# A nanobody interface on ribosomal protein L7/L12

An arginine in a surface loop distinguishes this site on the 50S ribosomal protein L7/L12 of Oscillatoria sp. FACHB-1407, because it lies close to an arginine of the binder despite their like charges. The binder is a 117-residue nanobody. All structures and outcomes described here are computed, and none is measured in an assay.

Target sequence: MERKLDLILEHLGIQLDATEFDVILAEVPPTHKISVIKTVRELTSLRLKDAKELVESAPVLLQTRSPLEKATTIKRHLEEAGAIVTITPHL

Starting nanobody: QVQLVESGGGLVQAGDSLRLSCAASGRISFLYAMGWFRQAPGKERERVASIRVFLGDIDYADSVKGRFTISRDNAKRTLYLQMNTLKPEDTAVYYCAAISRTGHYYWGQGTQVTVSS

Modelled complex:
């Protein structure tokens, strides 16, 4: 699955790098759901309904083959809102 | 299911500007990225510009850098391509594309852009 998405991203011209990282929204505790949805909206500019649907689909891949700085930015904002976020090196 | 509908194409003169729009509907919450492709007669479809959903990471084909700008309007669920300083070689059918987080492509019907000298 990740390999297929990598090929599609290359087709779109998104630069791929061997030191890139994946960002996964692993879990959103129920008590933090509203705050995490708000943060997802800020990071994606999605409308409320779409951001809610994304958050409710956790665990879900948020970003793949991302430079460390961008991956860390996504993780930091979501964790400040109460989410559990995993960053792993992309194979 | 995601549906994409392009608009804004037309006939313009070299040096003119044109703005393409792509209205997205359906389950857009699992889109990973959106973009614009174009296909000139007798040529293969080529990437023009793309934008990731998170942080809005943008990439452009070299041939359009500095002239074209991709953007999104979240309130309207609309993707735009602002095309400035158009050249005859920009003549093509322009397609909106979206990619889901599961790797599936969705395509619009295309809109014709013709740039006369």
């Amino acid at each position: 699955m990740e390999r297929k998405l990598d090929l599609i991203l290359e087709h779109l011209g998104i630069q791929l790098d061997a030191t890139e990282f994946d960002v996964i929204l692993a879990e959103v505790p129920p008590t933090h759901k509203i705050s995490v949805i708000k943060t997802v909206r800020e990071l994606t500019s999605l409308r409320l309904k779409d951001a809610k649907e994304l958050v409710e689909s956790a665990p879900v891949l948020l970003q793949t083959r991302s430079p460390l700085e961008k991956a860390t930015t996504i993780k930091r904002h979501l964790e400040e809102a109460g989410a559990i976020v995993t960053i792993t090196p992309h194979l | 299911q995601v549906q994409l509908v392009e608009s804004g194409g037309g006939l313009v003169q070299a040096g003119d500007s044109l703005r393409l729009s792509c209205a997205a509907s359906g389950r857009i919450s699992f889109l990973y990225a959106m973009g614009w492709f174009r296909q000139a007669p007798g040529k293969e479809r080529e990437r023009v510009a793309s934008i990731r959903v998170f942080l809005g990471d943008i990439d452009y084909a070299d041939s359009v850098k500095g002239r074209f700008t991709i953007s999104r309007d979240n309130a309207k669920r609309t993707l735009y391509l602002q095309m400035n300083t158009l050249k005859p070689e920009d003549t093509a059918v322009y397609y909106c594309a979206a990619i889901s987080r599961t790797g599936h492509y969705y395509w619009g019907q295309g809109t014709q852009v013709t740039v006369s000298s």

Residues are numbered sequentially along each chain, without an antibody numbering scheme. Mutations are always in the binder, and each trial is built on and compared with the template, the best design up to that point.

## CDR2 and the neighbouring loops

After V53L/L55G, the binder is predicted to bind far more loosely. In the template's CDR2, Val53 rests on target Thr44, while Leu55 lies against target Lys70 and Ile74 and forms a main-chain hydrogen bond with target Leu43. The variant has no reliable pose. Glycine removes a nonpolar side chain and loosens the backbone, which may matter, although the two mutations cannot be separated.

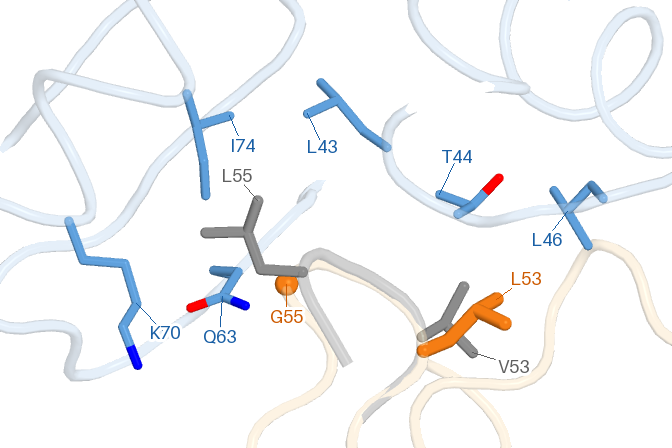
V53L/L55G beside target Leu43, Thr44, Lys70 and Ile74, with old side chains gray, new ones orange and target residues blue. Each close-up shows one of several predicted models, with close polar atoms joined by dashes; the description keeps to bonds found in a majority of the models.

Against the template, the T102L variant loses on predicted affinity. Thr102, in CDR3, has no stable contact with the target, and the leucine variant cannot be placed with confidence, so contacts do not explain the loss.

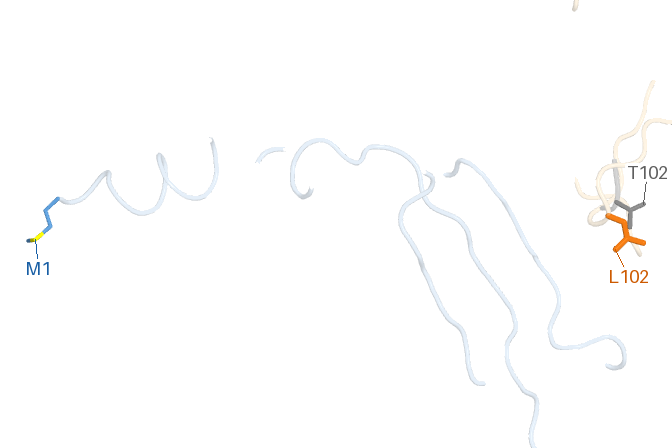
T102L near target Met1.

R52N/L55T is expected to make a much poorer binder. Arg52 in CDR2 lies along target Ile14 and Gln63 and hydrogen-bonds to the backbone of target Thr64. Asparagine may be too short to do the same, and threonine offers less nonpolar surface than Leu55. No dependable pose emerges to distinguish these possibilities.

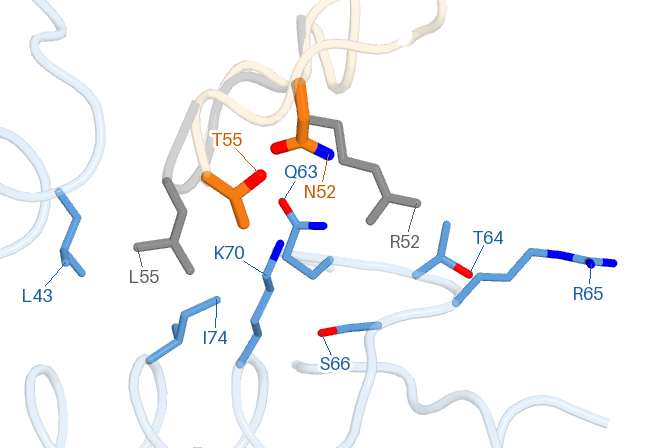
R52N/L55T with target Leu43, Gln63, Thr64, Lys70 and Ile74.

With L55Q/D59E, predicted binding is looser. Glutamine puts a polar amide where leucine meets target Ile74, and glutamate lengthens a CDR2 residue that rests on target Gly13. The variant's placement is uncertain, and either change could be responsible.

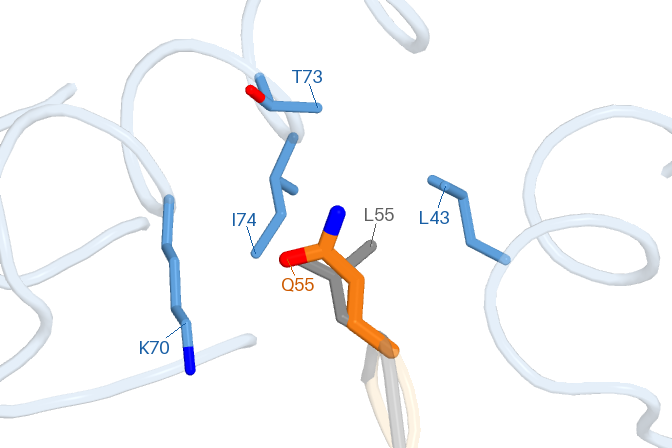
L55Q with target Leu43, Lys70, Thr73 and Ile74.

The I28L/R52G variant loses to the template on modelled affinity. Ile28, in CDR1, touches target Asp50, and leucine merely alters its branching. Deleting the Arg52 side chain seems the likelier cause, but the mutations come together and yield no trustworthy pose.

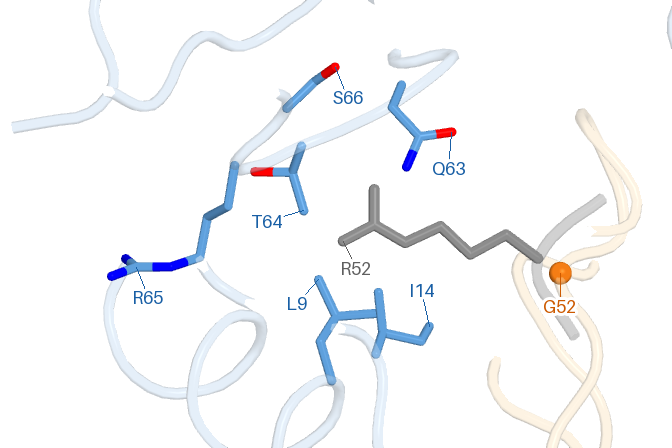
R52G with target Ile14, Gln63, Thr64 and Arg65.

## CDR3 and the target's N-terminal segment

I99F is predicted to make a much better binder, and it becomes the template. Ile99 sits against target Ile8 and Leu12, whereas Phe99 holds no consistent target contact, and framework Asn74 loses a hydrogen bond to target Ser45. These contacts do not account for the gain. The ring may instead influence how CDR3 is arranged.

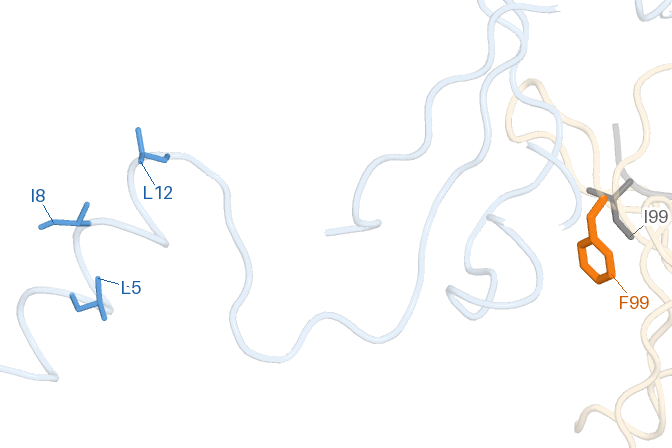
I99F with target Leu5, Ile8 and Leu12.

## CDR2 and CDR1 along the target's helices and loops

After L55P, the binder is expected to bind far more loosely. In this template, Leu55 covers target Thr73 as well as Lys70 and Ile74, and retains its main-chain bond to target Leu43. Proline has no amide hydrogen and constrains the backbone, so it could disrupt both the bond and the packing. The complex is no longer confidently modelled.

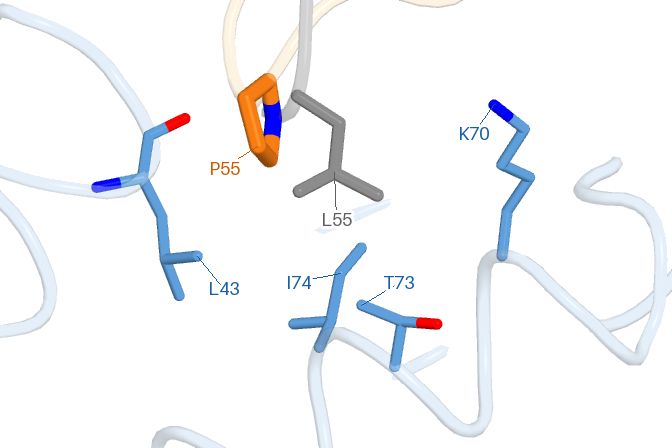
L55P, laid onto the earlier design's pose, with target Leu43, Lys70, Thr73 and Ile74.

The R52E variant loses heavily on predicted affinity. Arg52 now hydrogen-bonds to the backbone of both Thr64 and Arg65 in a target loop. Glutamate exchanges these bonds for a hydrogen bond to target Gln63 and a salt bridge with target Lys70. A carboxylate cannot donate to backbone carbonyls, and the new ion pair apparently does not compensate.

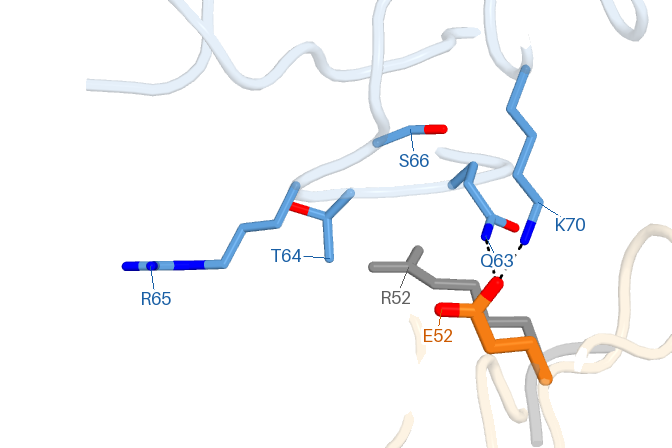
R52E with target Gln63, Thr64, Arg65 and Lys70.

S29R/L55I is predicted to give a much poorer binder. Ser29 in CDR1 fits against target Asp50 and Glu53, hydrogen-bonding to the latter. Arginine is far bulkier, while isoleucine moves the branch of residue 55 next to the backbone. The variant settles into no clear pose, and the cost cannot be apportioned.

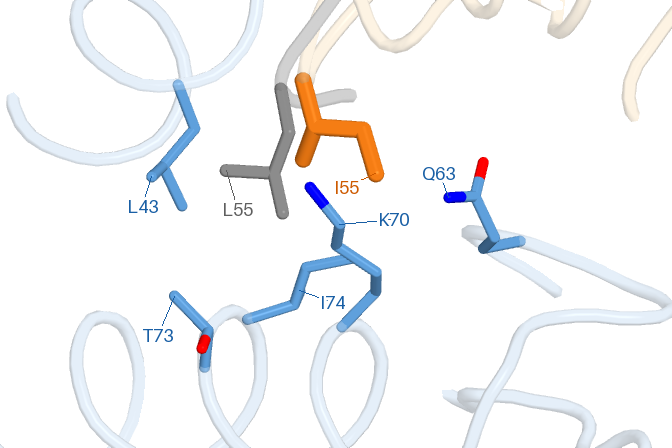
L55I, laid onto the earlier design's pose, with target Leu43, Lys70, Thr73 and Ile74.

After Y32D/L55F, the binder is expected to bind about as before, and the template stands. Phe55 preserves the contacts of leucine and adds packing on target Leu43. In CDR1, Tyr32 rests on target Thr64, but aspartate only grazes that region. Elsewhere, binder Phe54 leaves target Leu54, binder Asp57 stops packing on target Lys70, and binder Arg77 loses its salt bridge with target Asp50. Gains and losses may cancel.

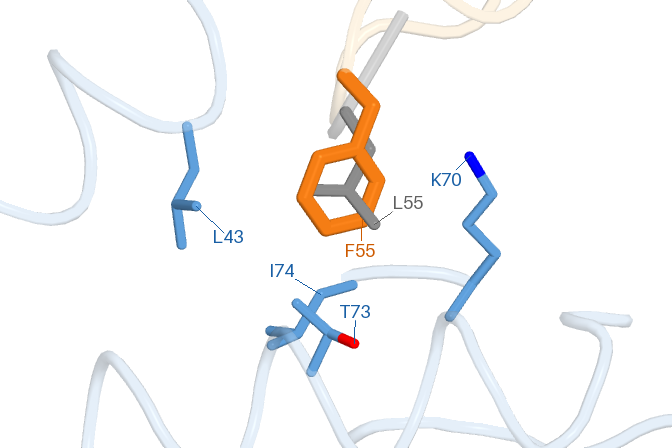
L55F with target Leu43, Lys70, Thr73 and Ile74.

R52G on its own loses by a wide margin on computed affinity. Glycine keeps none of the arginine's contacts. Although binder Asn74 gains contact with target Leu46, binder Leu55 loses its bond to target Leu43 and its packing on target Thr73. Arg52 therefore appears to help position the rest of CDR2.

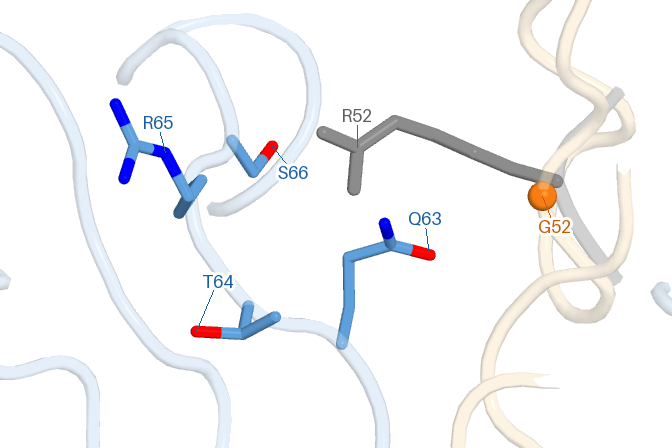
R52G with target Gln63, Thr64, Arg65 and Ser66.

F54V is predicted to make a poorer binder. The CDR2 phenylalanine sits among target Leu43, Thr44, Leu54, Leu62 and Ile74, a largely nonpolar pocket. Valine no longer reaches Leu43 or Leu54 and probably underfills it. New hydrogen bonds to target Gln63 arise from the Val54 backbone and binder Arg52, but the binder's Leu55 contact with target Thr73 and its Arg77 salt bridge disappear.

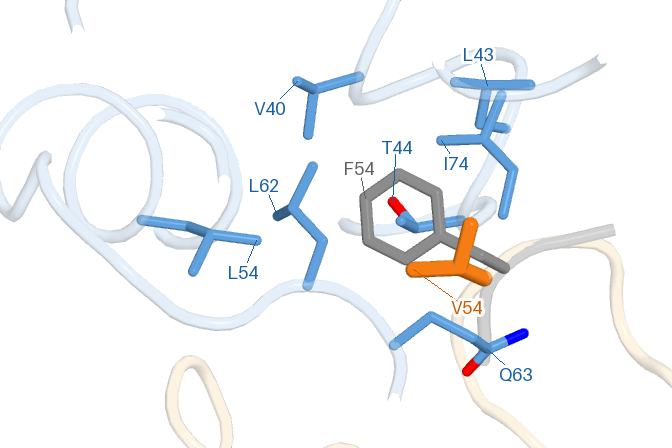
F54V with target Leu43, Thr44, Leu54, Leu62 and Ile74.

With S29R alone, modelled binding is far looser, and no credible pose is found. Arginine might seem suited to the acidic Asp50 and Glu53 of the target, but serine already lies close against them, so there may be too little room. This mutation could by itself explain the S29R/L55I result, leaving the effect of isoleucine unknown.

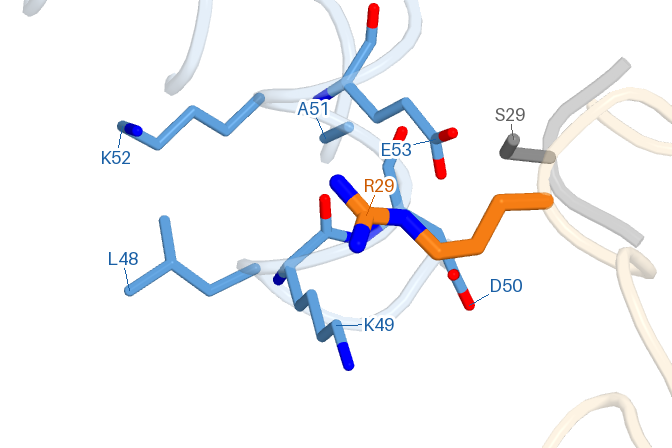
S29R, laid onto the earlier design's pose, with target Lys49, Asp50, Lys52 and Glu53.

## The target's Leu46 loop and Leu61 strand

The I28Y variant wins on predicted affinity and becomes the template. Ile28 by now only brushes target Asp50, whereas tyrosine packs against both Asp50 and target Leu46. Binder Asn74 also meets Leu46 and binder Arg77 packs on target Arg47, though binder Ser29 loses its packing on target Glu53. The larger ring plausibly closes a gap beside this loop.

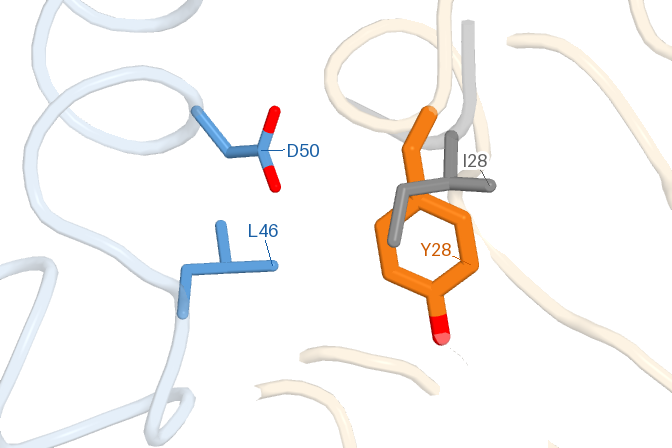
I28Y with target Leu46 and Asp50.

Y32L/V53Q is expected to make a better binder and is carried forward. Where Tyr32 meets only target Thr64, leucine also reaches target Leu61 and Leu62, a suitable match of nonpolar side chains. Gln53 keeps the valine's contact with target Thr44. Binder Ser29 again packs on target Glu53, and binder Arg101 gains packing on Leu61. The added strand contact may explain the gain, but neither mutation is tested alone.

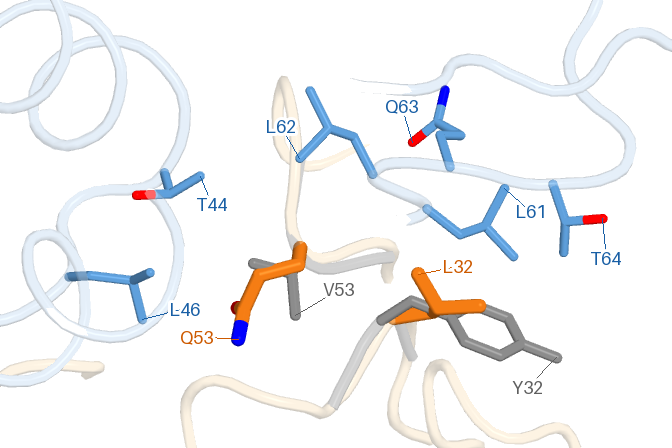
Y32L/V53Q with target Thr44, Leu61, Leu62 and Thr64.

After R101F/G103R, the binder is predicted to bind more tightly, and this variant takes over as the template. Phe101 gives up the arginine's contact with target Leu54 and its hydrogen bonds to the backbone of target Leu61 and Leu62, lying instead on target Val60 and Leu61. Arg103, replacing a glycine without lasting contacts, forms a salt bridge with target Asp22, packs on Leu61 and hydrogen-bonds to target Thr64. Binder Ser29, Phe30 and Gln53 also gain contact with target Leu54, Ser57 and Leu46, respectively. The credit belongs to the pair.

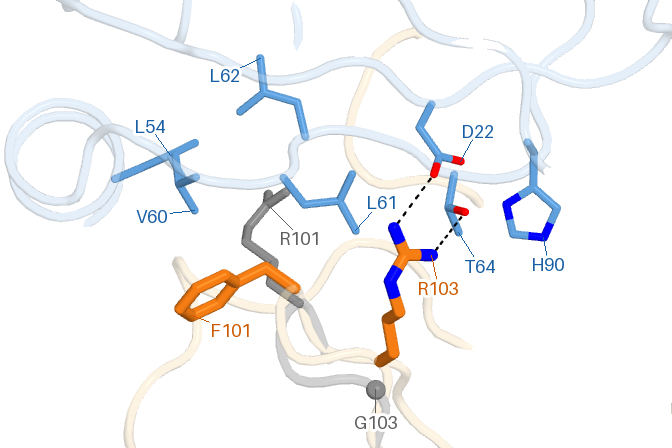
R101F/G103R with target Asp22, Val60, Leu61, Leu62 and Thr64.

## The target's Thr64 loop

The F99Y variant ties on predicted affinity and is not retained. Phe99 rests on target Thr64 in this template, and tyrosine does likewise. Its hydroxyl finds no partner on the target, which is consistent with the neutral result.

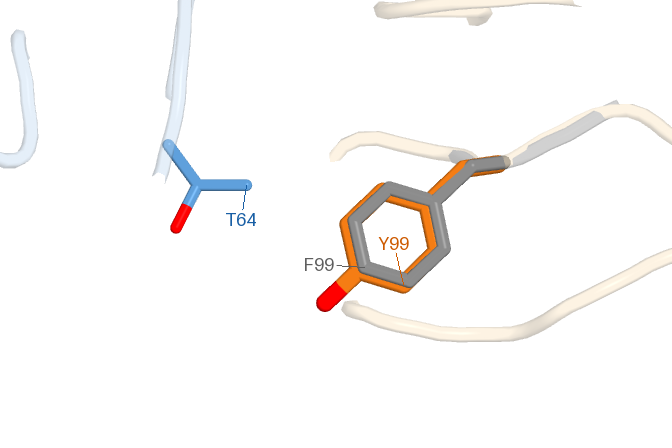
F99Y with target Thr64.

R52I is expected to make a much poorer binder. Arg52 hydrogen-bonds to target Gln63 and to the backbone of target Thr64 and Arg65, while isoleucine merely skims Gln63 and Thr64. Binder Phe30 and Gln53 lose their packing too. Like the other replacements here, isoleucine lacks the combination of long reach and hydrogen-bond donors that this loop seems to require.

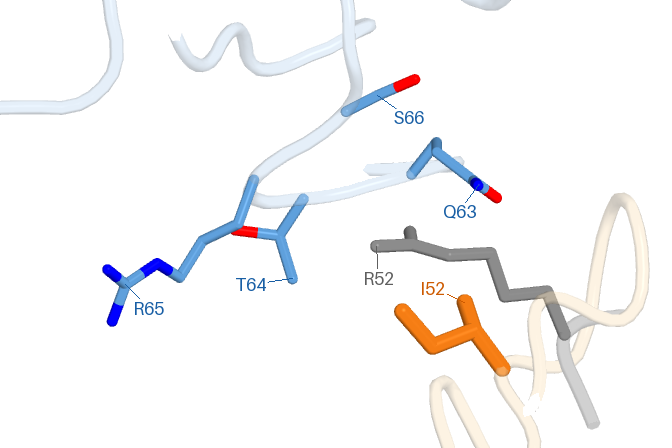
R52I with target Gln63, Thr64, Arg65 and Ser66.

## The assembled interface

The best design carries I28Y/Y32L/V53Q/I99F/R101F/G103R. It is predicted to bind far better than the starting nanobody, with a confidently modelled interface.

Final nanobody: QVQLVESGGGLVQAGDSLRLSCAASGRYSFLLAMGWFRQAPGKERERVASIRQFLGDIDYADSVKGRFTISRDNAKRTLYLQMNTLKPEDTAVYYCAAFSFTRHYYWGQGTQVTVSS

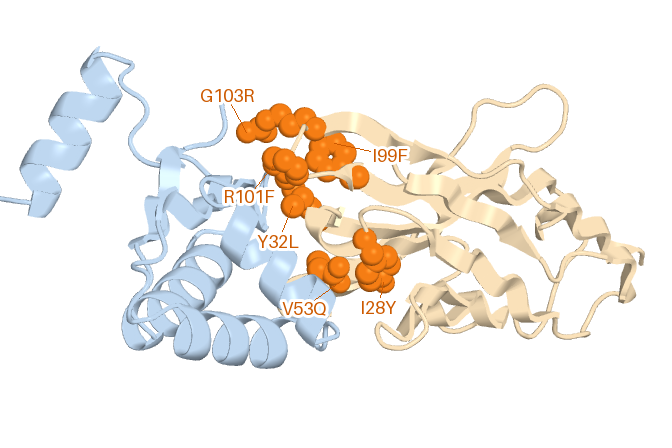
The whole final complex, with the target pale blue, the binder pale orange and side chains that differ from the start as orange spheres.

The predictions favor a binder anchored through CDR2. They call for arginine at position 52 to hydrogen-bond with the backbone of the target's Thr64 loop, and a large hydrophobic ring at 54 to fill the pocket between target Leu43, Leu54, Leu62 and Ile74. Position 55 suits leucine, or possibly phenylalanine, with its main chain bonded to target Leu43.

Around this core, the models prefer tyrosine at binder position 28 against target Leu46, a small polar residue at 29 beside target Glu53, and an aromatic residue at 99. The target's Val60 to Leu62 strand appears to suit nonpolar side chains at binder positions 32 and 101, with arginine at 103 reaching target Asp22, although these preferences and Gln53 rest on paired mutations.

The predictions argue against replacing binder Arg52, shrinking Phe54, placing proline at 55 or introducing leucine at 102. They also discourage arginine at 29 and glutamate at 52, even though an opposite charge lies nearby on the target in each case.